Side-chain changes in a minibinder against a BlaI/MecI/CopY family regulator

The target was a BlaI/MecI/CopY family transcriptional regulator from Thermoleophilia.

Target sequence: MPQERLPELHELEREVMSEVWSRGESTVREVLDGLNARAEKTRAYTTVMTVMSRLAEKDLLVRRRSGKTDHYTAALSRADYHERRAAGEVADLIDEYGDKVLVHFARSIQQLDPERRRELRRLAGKKPKS

Starting binder sequence: MSEEISRVFEKALKEILEELKSGKEDPQEVAAIGIHNIAAALFVVNREGGGKLSPELEKAADDLIEELEKKVKKPKLKKALNFAKELLDLIRS

The two are predicted to dock like this:
Amino acid sequence: MPQERLPELHELEREVMSEVWSRGESTVREVLDGLNARAEKTRAYTTVMTVMSRLAEKDLLVRRRSGKTDHYTAALSRADYHERRAAGEVADLIDEYGDKVLVHFARSIQQLDPERRRELRRLAGKKPKS
Amino acid sequence: MSEEISRVFEKALKEILEELKSGKEDPQEVAAIGIHNIAAALFVVNREGGGKLSPELEKAADDLIEELEKKVKKPKLKKALNFAKELLDLIRS
């Protein structure tokens, strides 16, 4: 299971994920038809199938077989995927600029009373310092 | 997002914007602080599920992003800024 930063998506991968996020549970055919309805160039079935299989290997889609057909759902909501991508990029900044970023944030929330600081930490998923 | 937490972030973003415009500090360091604060605010809103940015916080974020786009030079900062912008757009849409 990935417990780390999510990979950036290439162009076709983004289009596939967007289709699945919009549709919900989808077959390769359904995604293919959706993409081709909007595209000037049609995509081949095998191209979309390969991308969806790869996204499942990356744990961005979950594959479920029903009869002879594979069905895919998104492992994360669109918002959660984008949040995790942003969090990974921000974490890289903290590695480079760490003390200044962390000191500024700590100073900002220290203005809050203890209950408000606890609320912020709960909502942001951070453990309290004290 | 509670009103108090929203006002804390709004104040922070406005102060960072003033710092960035002043030119007194390394703009790449100030930008890192700014991008982190924008992202932190957005993470809190997103984790509440269906939460909203106050109009004041949204404007503060937009104003800071506009200045950040002018001042950021380092590729890592540009990348992080772009992802924060995408999350902001998604949340407010």

All structures and changes in binding were predicted by computation, not measured in the laboratory.

Trial 1. Relative to the starting binder, A39→L strengthened the predicted association with the target. In binder helix 2, alanine had only grazed target V90, whereas leucine packed against it, probably filling hydrophobic space that a methyl group could not. Elsewhere, binder F83 and E86 gained contacts with target H82 and R14, respectively, while binder N46 lost its hydrogen bond to target E83. The variant became the running best.

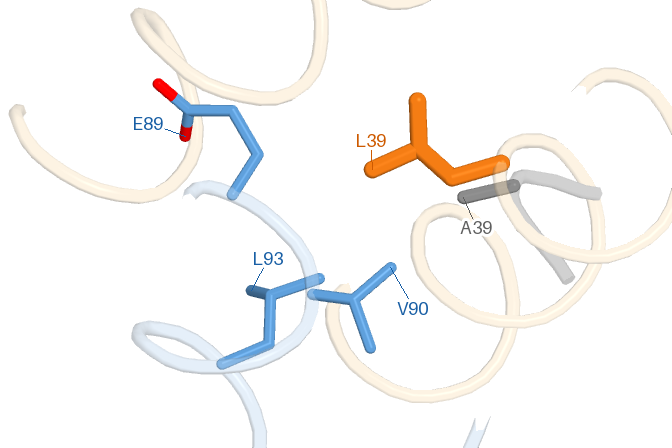
A39→L beside target E89, V90 and L93, with the old side chain in gray, the new one in orange and target residues in blue. Each close-up shows one of several predicted models, with close polar atoms joined by dashes; the text counts only contacts that most of the models share.

Trial 2. Variant H36→L/K76→R had a far lower predicted affinity than the running best. In helix 2, leucine kept the histidine's contacts with target V90, V101 and F105 but lost its hydrogen bond to the backbone of target A124. In helix 4, the new arginine formed a salt bridge with target D92, while binder K79 switched its bridge from target E89 to E8. The missing hydrogen bond may have mattered, but neither change was tested alone. Both were discarded.

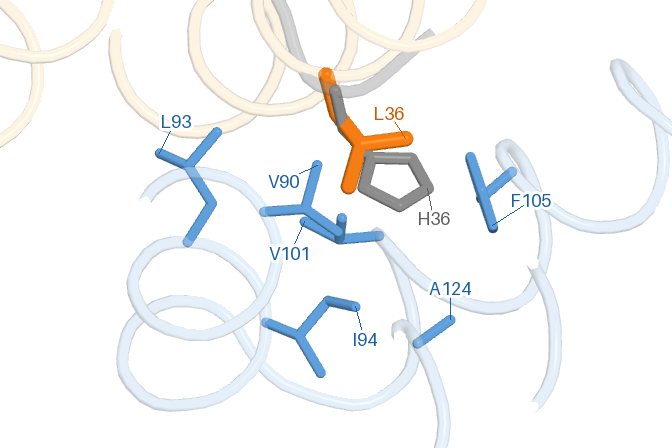
H36→L among target V90, L93, I94, V101, F105 and A124.

Trial 3. Following I5→R, predicted binding was sharply reduced. The isoleucine in helix 1 had rested against target R116 and L120. The variant could not be placed reliably on the target, so its contacts were unknown, although repulsion between the new arginine and target R116 was a plausible cause. Isoleucine was retained.

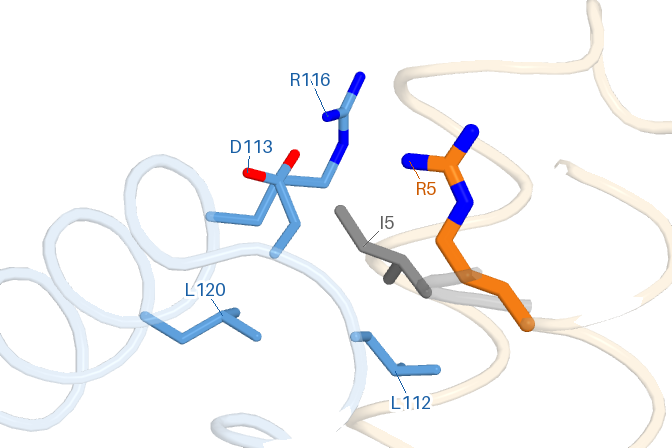
I5→R near target L112, D113, R116 and L120.

Trial 4. L90→Y was flagged as a predicted gain in affinity. Like leucine, the tyrosine in helix 4 lay against target R78 and H82, and binder F43 picked up a contact with target A86. An aromatic ring may have offered the arginine and histidine a broader surface, though the unchanged partners left the reason uncertain. The change was carried forward with A39→L.

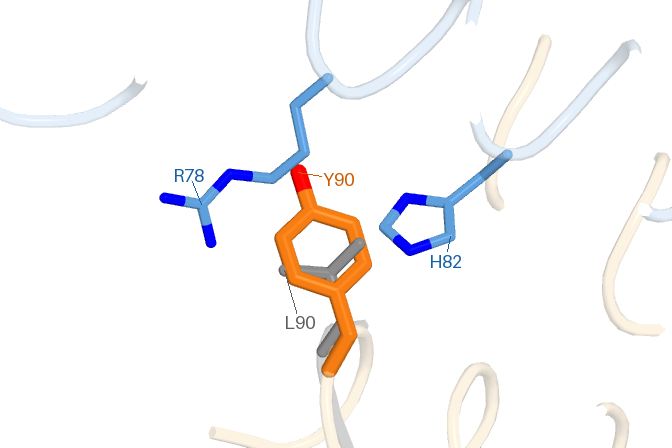
L90→Y beside target R78 and H82.

Trial 5. Bearing N37→V/F83→L, the binder was predicted to bind much less strongly. Binder N37 in helix 2 had only brushed target H104, F105 and S108, while binder F83 in helix 4 had packed against target H82, R85, A86 and E89. No dependable model of the new complex emerged. Losing the broad ring, or placing a β-branched valine in a helix, could each have contributed. The pair was dropped.

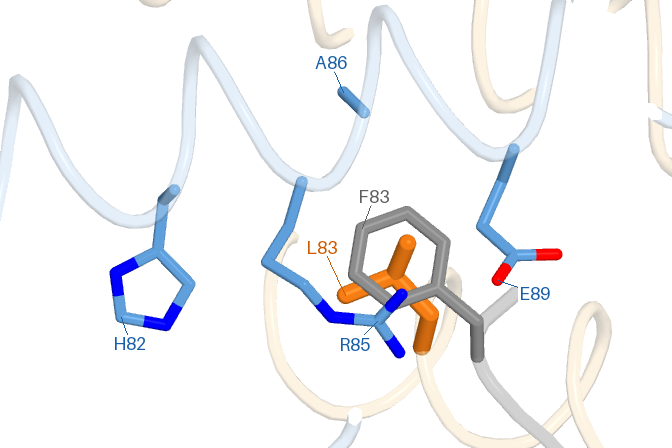
F83→L with target H82, R85, A86 and E89.

Trial 6. Relative to the running best, E19→T did not appreciably alter the computed association. Neither side chain at this helix 1 position made lasting contact with the target, which probably explained why removing the charge mattered little. The change was not kept.

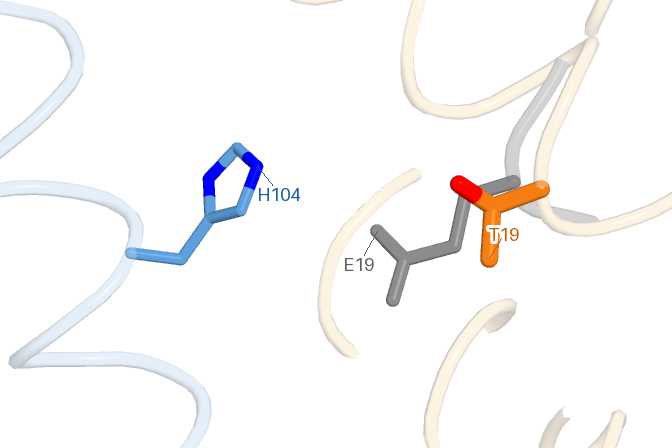
E19→T shown with target H104.

Trial 7. Variant E4→D had a predicted affinity similar to that of the running best. Glutamate in helix 1 had leaned on target L112, which the shorter aspartate scarcely reached. That contact therefore appeared to contribute little, and the running best stood.

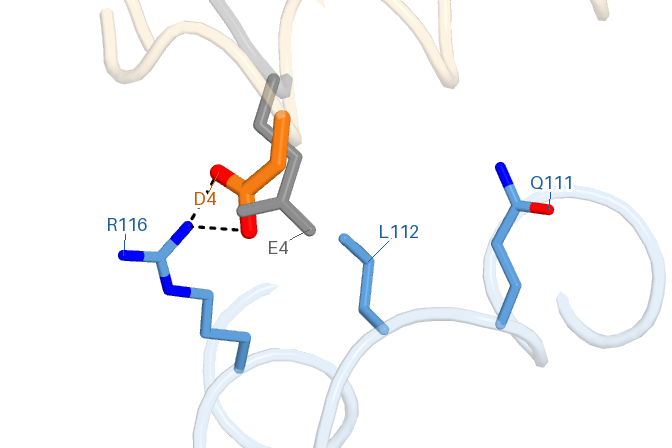
E4→D near target Q111, L112 and R116.

Trial 8. Following I33→M, modelled binding was essentially unaltered. The methionine in helix 2 stayed against target H104 but exchanged target V101 for K100, and binder N37 gained a hydrogen bond to target H104. The site seemed able to accept either hydrophobic shape. The change was not adopted.

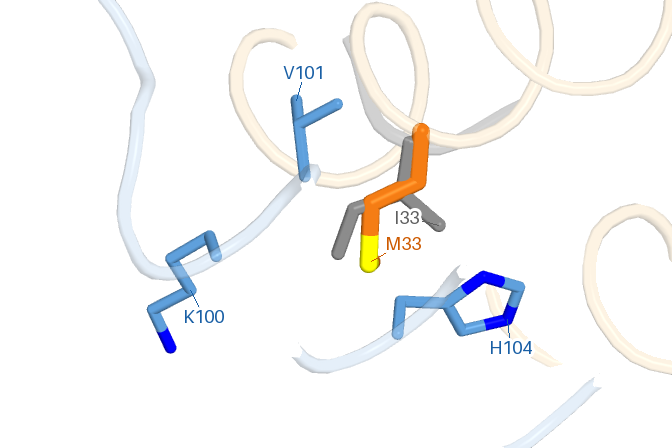
I33→M beside target K100, V101 and H104.

Trial 9. I5→W registered as roughly neutral for predicted affinity. In the running best, this helix 1 isoleucine contacted target L112 and R116, and tryptophan kept only the former. Elsewhere, binder N37 gained a hydrogen bond to target S108, binder V44 met target L120, and binder R47 formed a salt bridge with target E119, all without net benefit. Tolerance of so large a ring suggested that charge, more than size, had disfavored arginine in trial 3. Tryptophan was not carried forward.

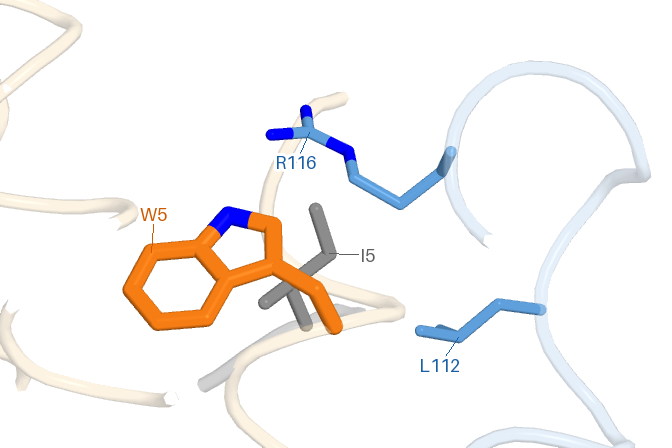
I5→W with target L112 and R116.

Trial 10. With A32→L, the binder was expected to bind far less strongly. The alanine in helix 2 had sat against target Y97, and the variant had no reliably predicted binding arrangement. Leucine was probably too large for the space beside the tyrosine, in contrast to the same substitution at binder position 39, where the original contact had been loose. Alanine stayed.

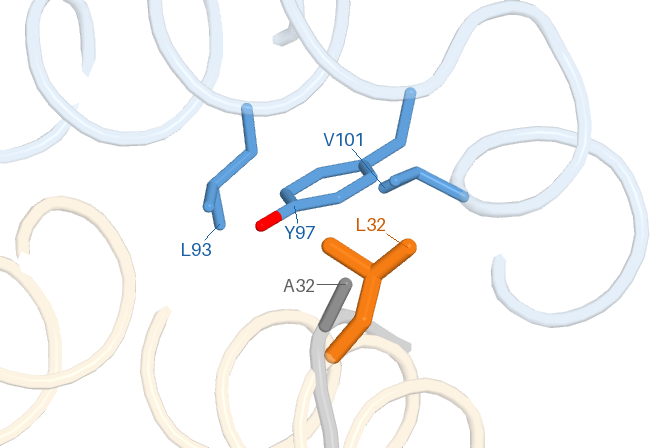
A32→L near target L93, Y97 and V101.

Trial 11. Relative to the running best, F9→L/V44→W left the predicted association about the same. Leucine in helix 1 gave up most of the phenylalanine's contact with target F105. In helix 2, valine had only skimmed target R116 and L120, whereas tryptophan packed against target L120 and L123. A loss and a gain may have cancelled, or both changes may have been unimportant. Neither was kept.

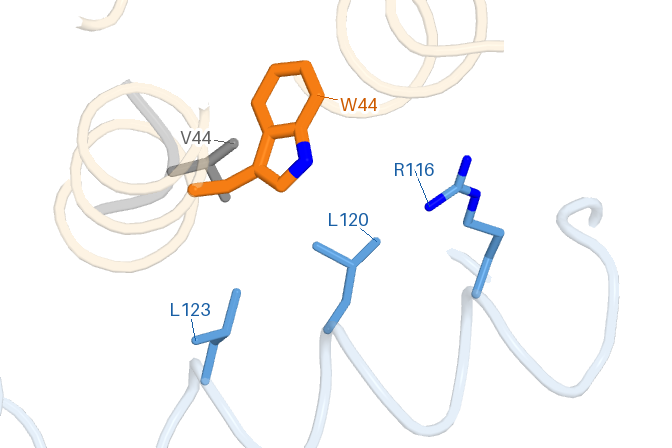
V44→W beside target R116, L120 and L123.

Trial 12. Variant I5→E/A40→I had a higher predicted affinity than the running best. Glutamate in helix 1 preserved the contacts with target L112 and R116 and added a salt bridge to the latter, consistent with the charge preference inferred earlier. In helix 2, isoleucine retained the alanine's contact with target F105 and also reached target A124, plausibly improving hydrophobic packing. The gain came despite binder E48 lying near the like-charged target E119, and it could not be assigned to either change alone. Both entered the running best.

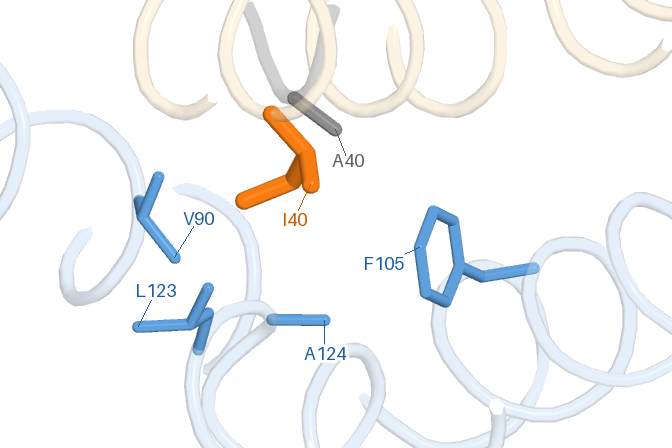
A40→I among target V90, F105, L123 and A124.

Trial 13. Following F43→R, predicted binding was enhanced. Phenylalanine in helix 2 had packed against target E83, A86 and L123. Arginine kept these partners, reached target A87, and added a salt bridge to target E83 and a hydrogen bond to the backbone of target L123. Its aliphatic stem apparently stood in for the ring while its charged tip engaged polar groups. Nearby, binder N46 gained a hydrogen bond to the backbone of target A79, and binder R47 settled against target E83 and L123. The change was carried forward.

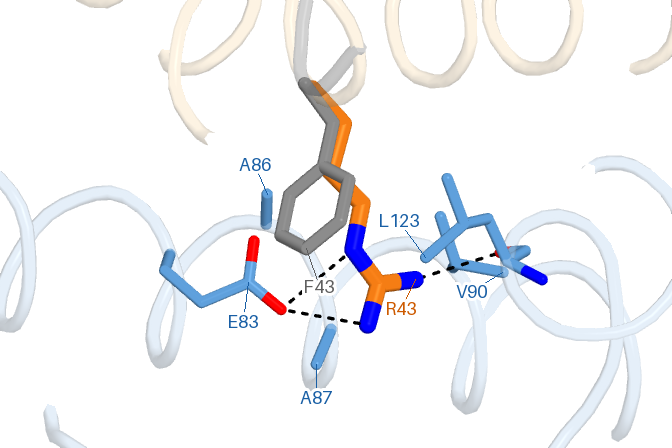
F43→R with target E83, A86, A87, V90 and L123.

Trial 14. K79→R was marked as having little predicted effect on affinity. In helix 4, arginine reproduced the lysine's packing against target E8 and E89 and its salt bridges to target E89 and D92. Either positive side chain seemed to suit this acidic patch, and lysine was retained.

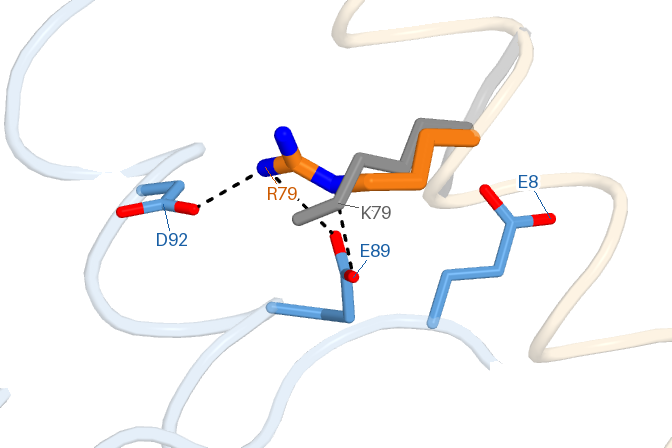
K79→R beside target E8, E89 and D92.

Trial 15. Bearing R47→S, the binder was predicted to bind with about the same strength. The arginine in helix 2 had contacted target L123 and formed a salt bridge with target E83, but it also lay near the positive target R122. Serine made no persistent contact, and losses elsewhere included the bridge from binder E48 to target R116. Relief of repulsion may have offset these losses, or binder R43 may have been a sufficient partner for target E83. The running best was unchanged.

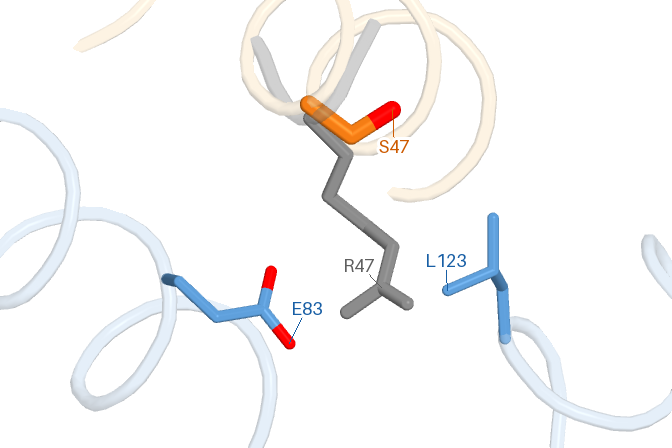
R47→S near target E83 and L123.

Trial 16. Relative to the running best, K74→D made little difference to the modelled association. The lysine, in a binder loop, had made only glancing contact with target Y97. Aspartate formed a hydrogen bond with that tyrosine but brought a negative charge close to target E96, and these effects may have balanced. The change was not adopted.

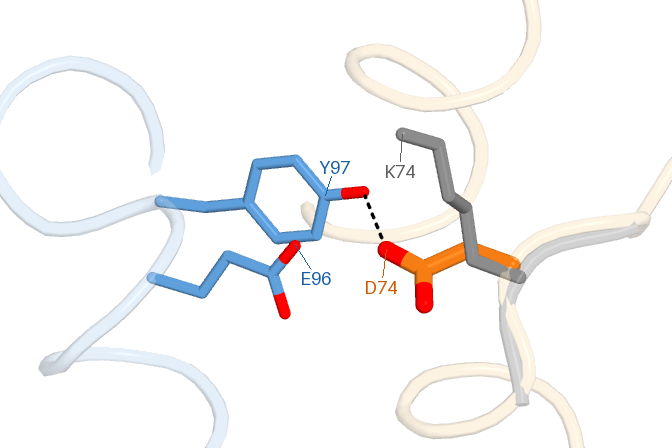
K74→D beside target E96 and Y97.

Trial 17. Variant K76→P/E86→S had a much lower predicted affinity than the running best. Both changes lay in helix 4, where binder K76 had lightly touched target E96, and binder E86 had contacted target R14 and formed a salt bridge with target R85. The variant's position on the target could not be established with confidence. Proline may have disturbed the helix, and serine could not supply the salt bridge, but their effects were not separated. Both were rejected.

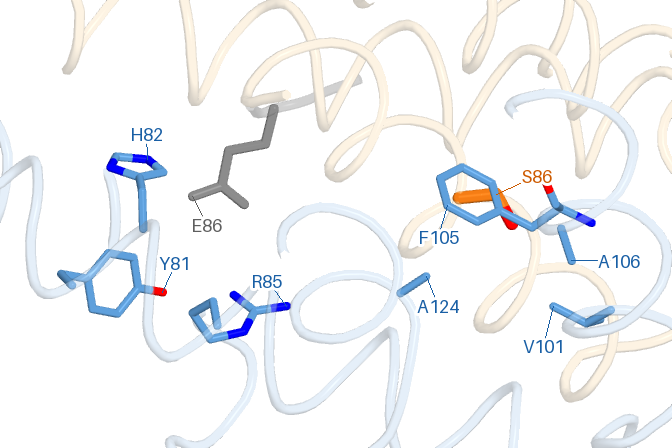
E86→S, with the variant laid onto the earlier design's pose and target residues including Y81, H82 and R85 drawn.

The best design overall came from trial 13 and carried I5→E/A39→L/A40→I/F43→R/L90→Y. Its predicted binding was far better than that of the starting binder, and its interface was modelled with confidence.

Final binder sequence: MSEEESRVFEKALKEILEELKSGKEDPQEVAAIGIHNILIALRVVNREGGGKLSPELEKAADDLIEELEKKVKKPKLKKALNFAKELLDYIRS

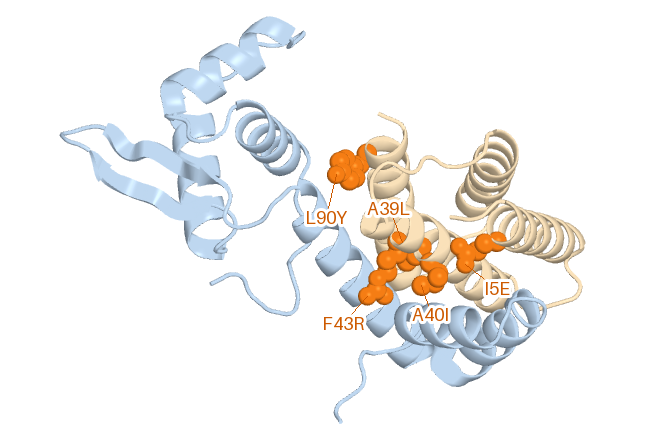
The whole final complex, with the target in pale blue, the binder in pale orange and the side chains that differ from the start as orange spheres.

The predictions favored a binder whose helix 2 closely fitted the largely hydrophobic target surface of V90, L93, Y97, V101 and F105. This meant a small alanine at binder position 32, isoleucine or methionine at 33, and leucine over alanine at 39. The best design also had H36 hydrogen-bonded to the target backbone and I40 against target F105, although both positions were tested only in paired changes. Where this surface met the acidic target E83, arginine was preferred to phenylalanine at binder position 43.

On the flanking helices, the favored design combined complementary charges with aromatic packing. Binder E5 faced target R116, binder E86 faced target R85, and either lysine or arginine at binder position 79 served target E89 and D92. Binder F83 and Y90 lay along the target helix around H82, with only the tyrosine's benefit shown in isolation. Binder positions 4, 19, 47 and 74 tolerated the changes tried, as did 9 and 44 together, so gaining or losing a contact did not always shift predicted binding.

The predictions strongly disfavored the bulk of leucine at binder position 32 and a positive arginine at binder position 5, next to target R116. They also argued against H36→L/K76→R, N37→V/F83→L and K76→P/E86→S, without showing which member of each pair was responsible.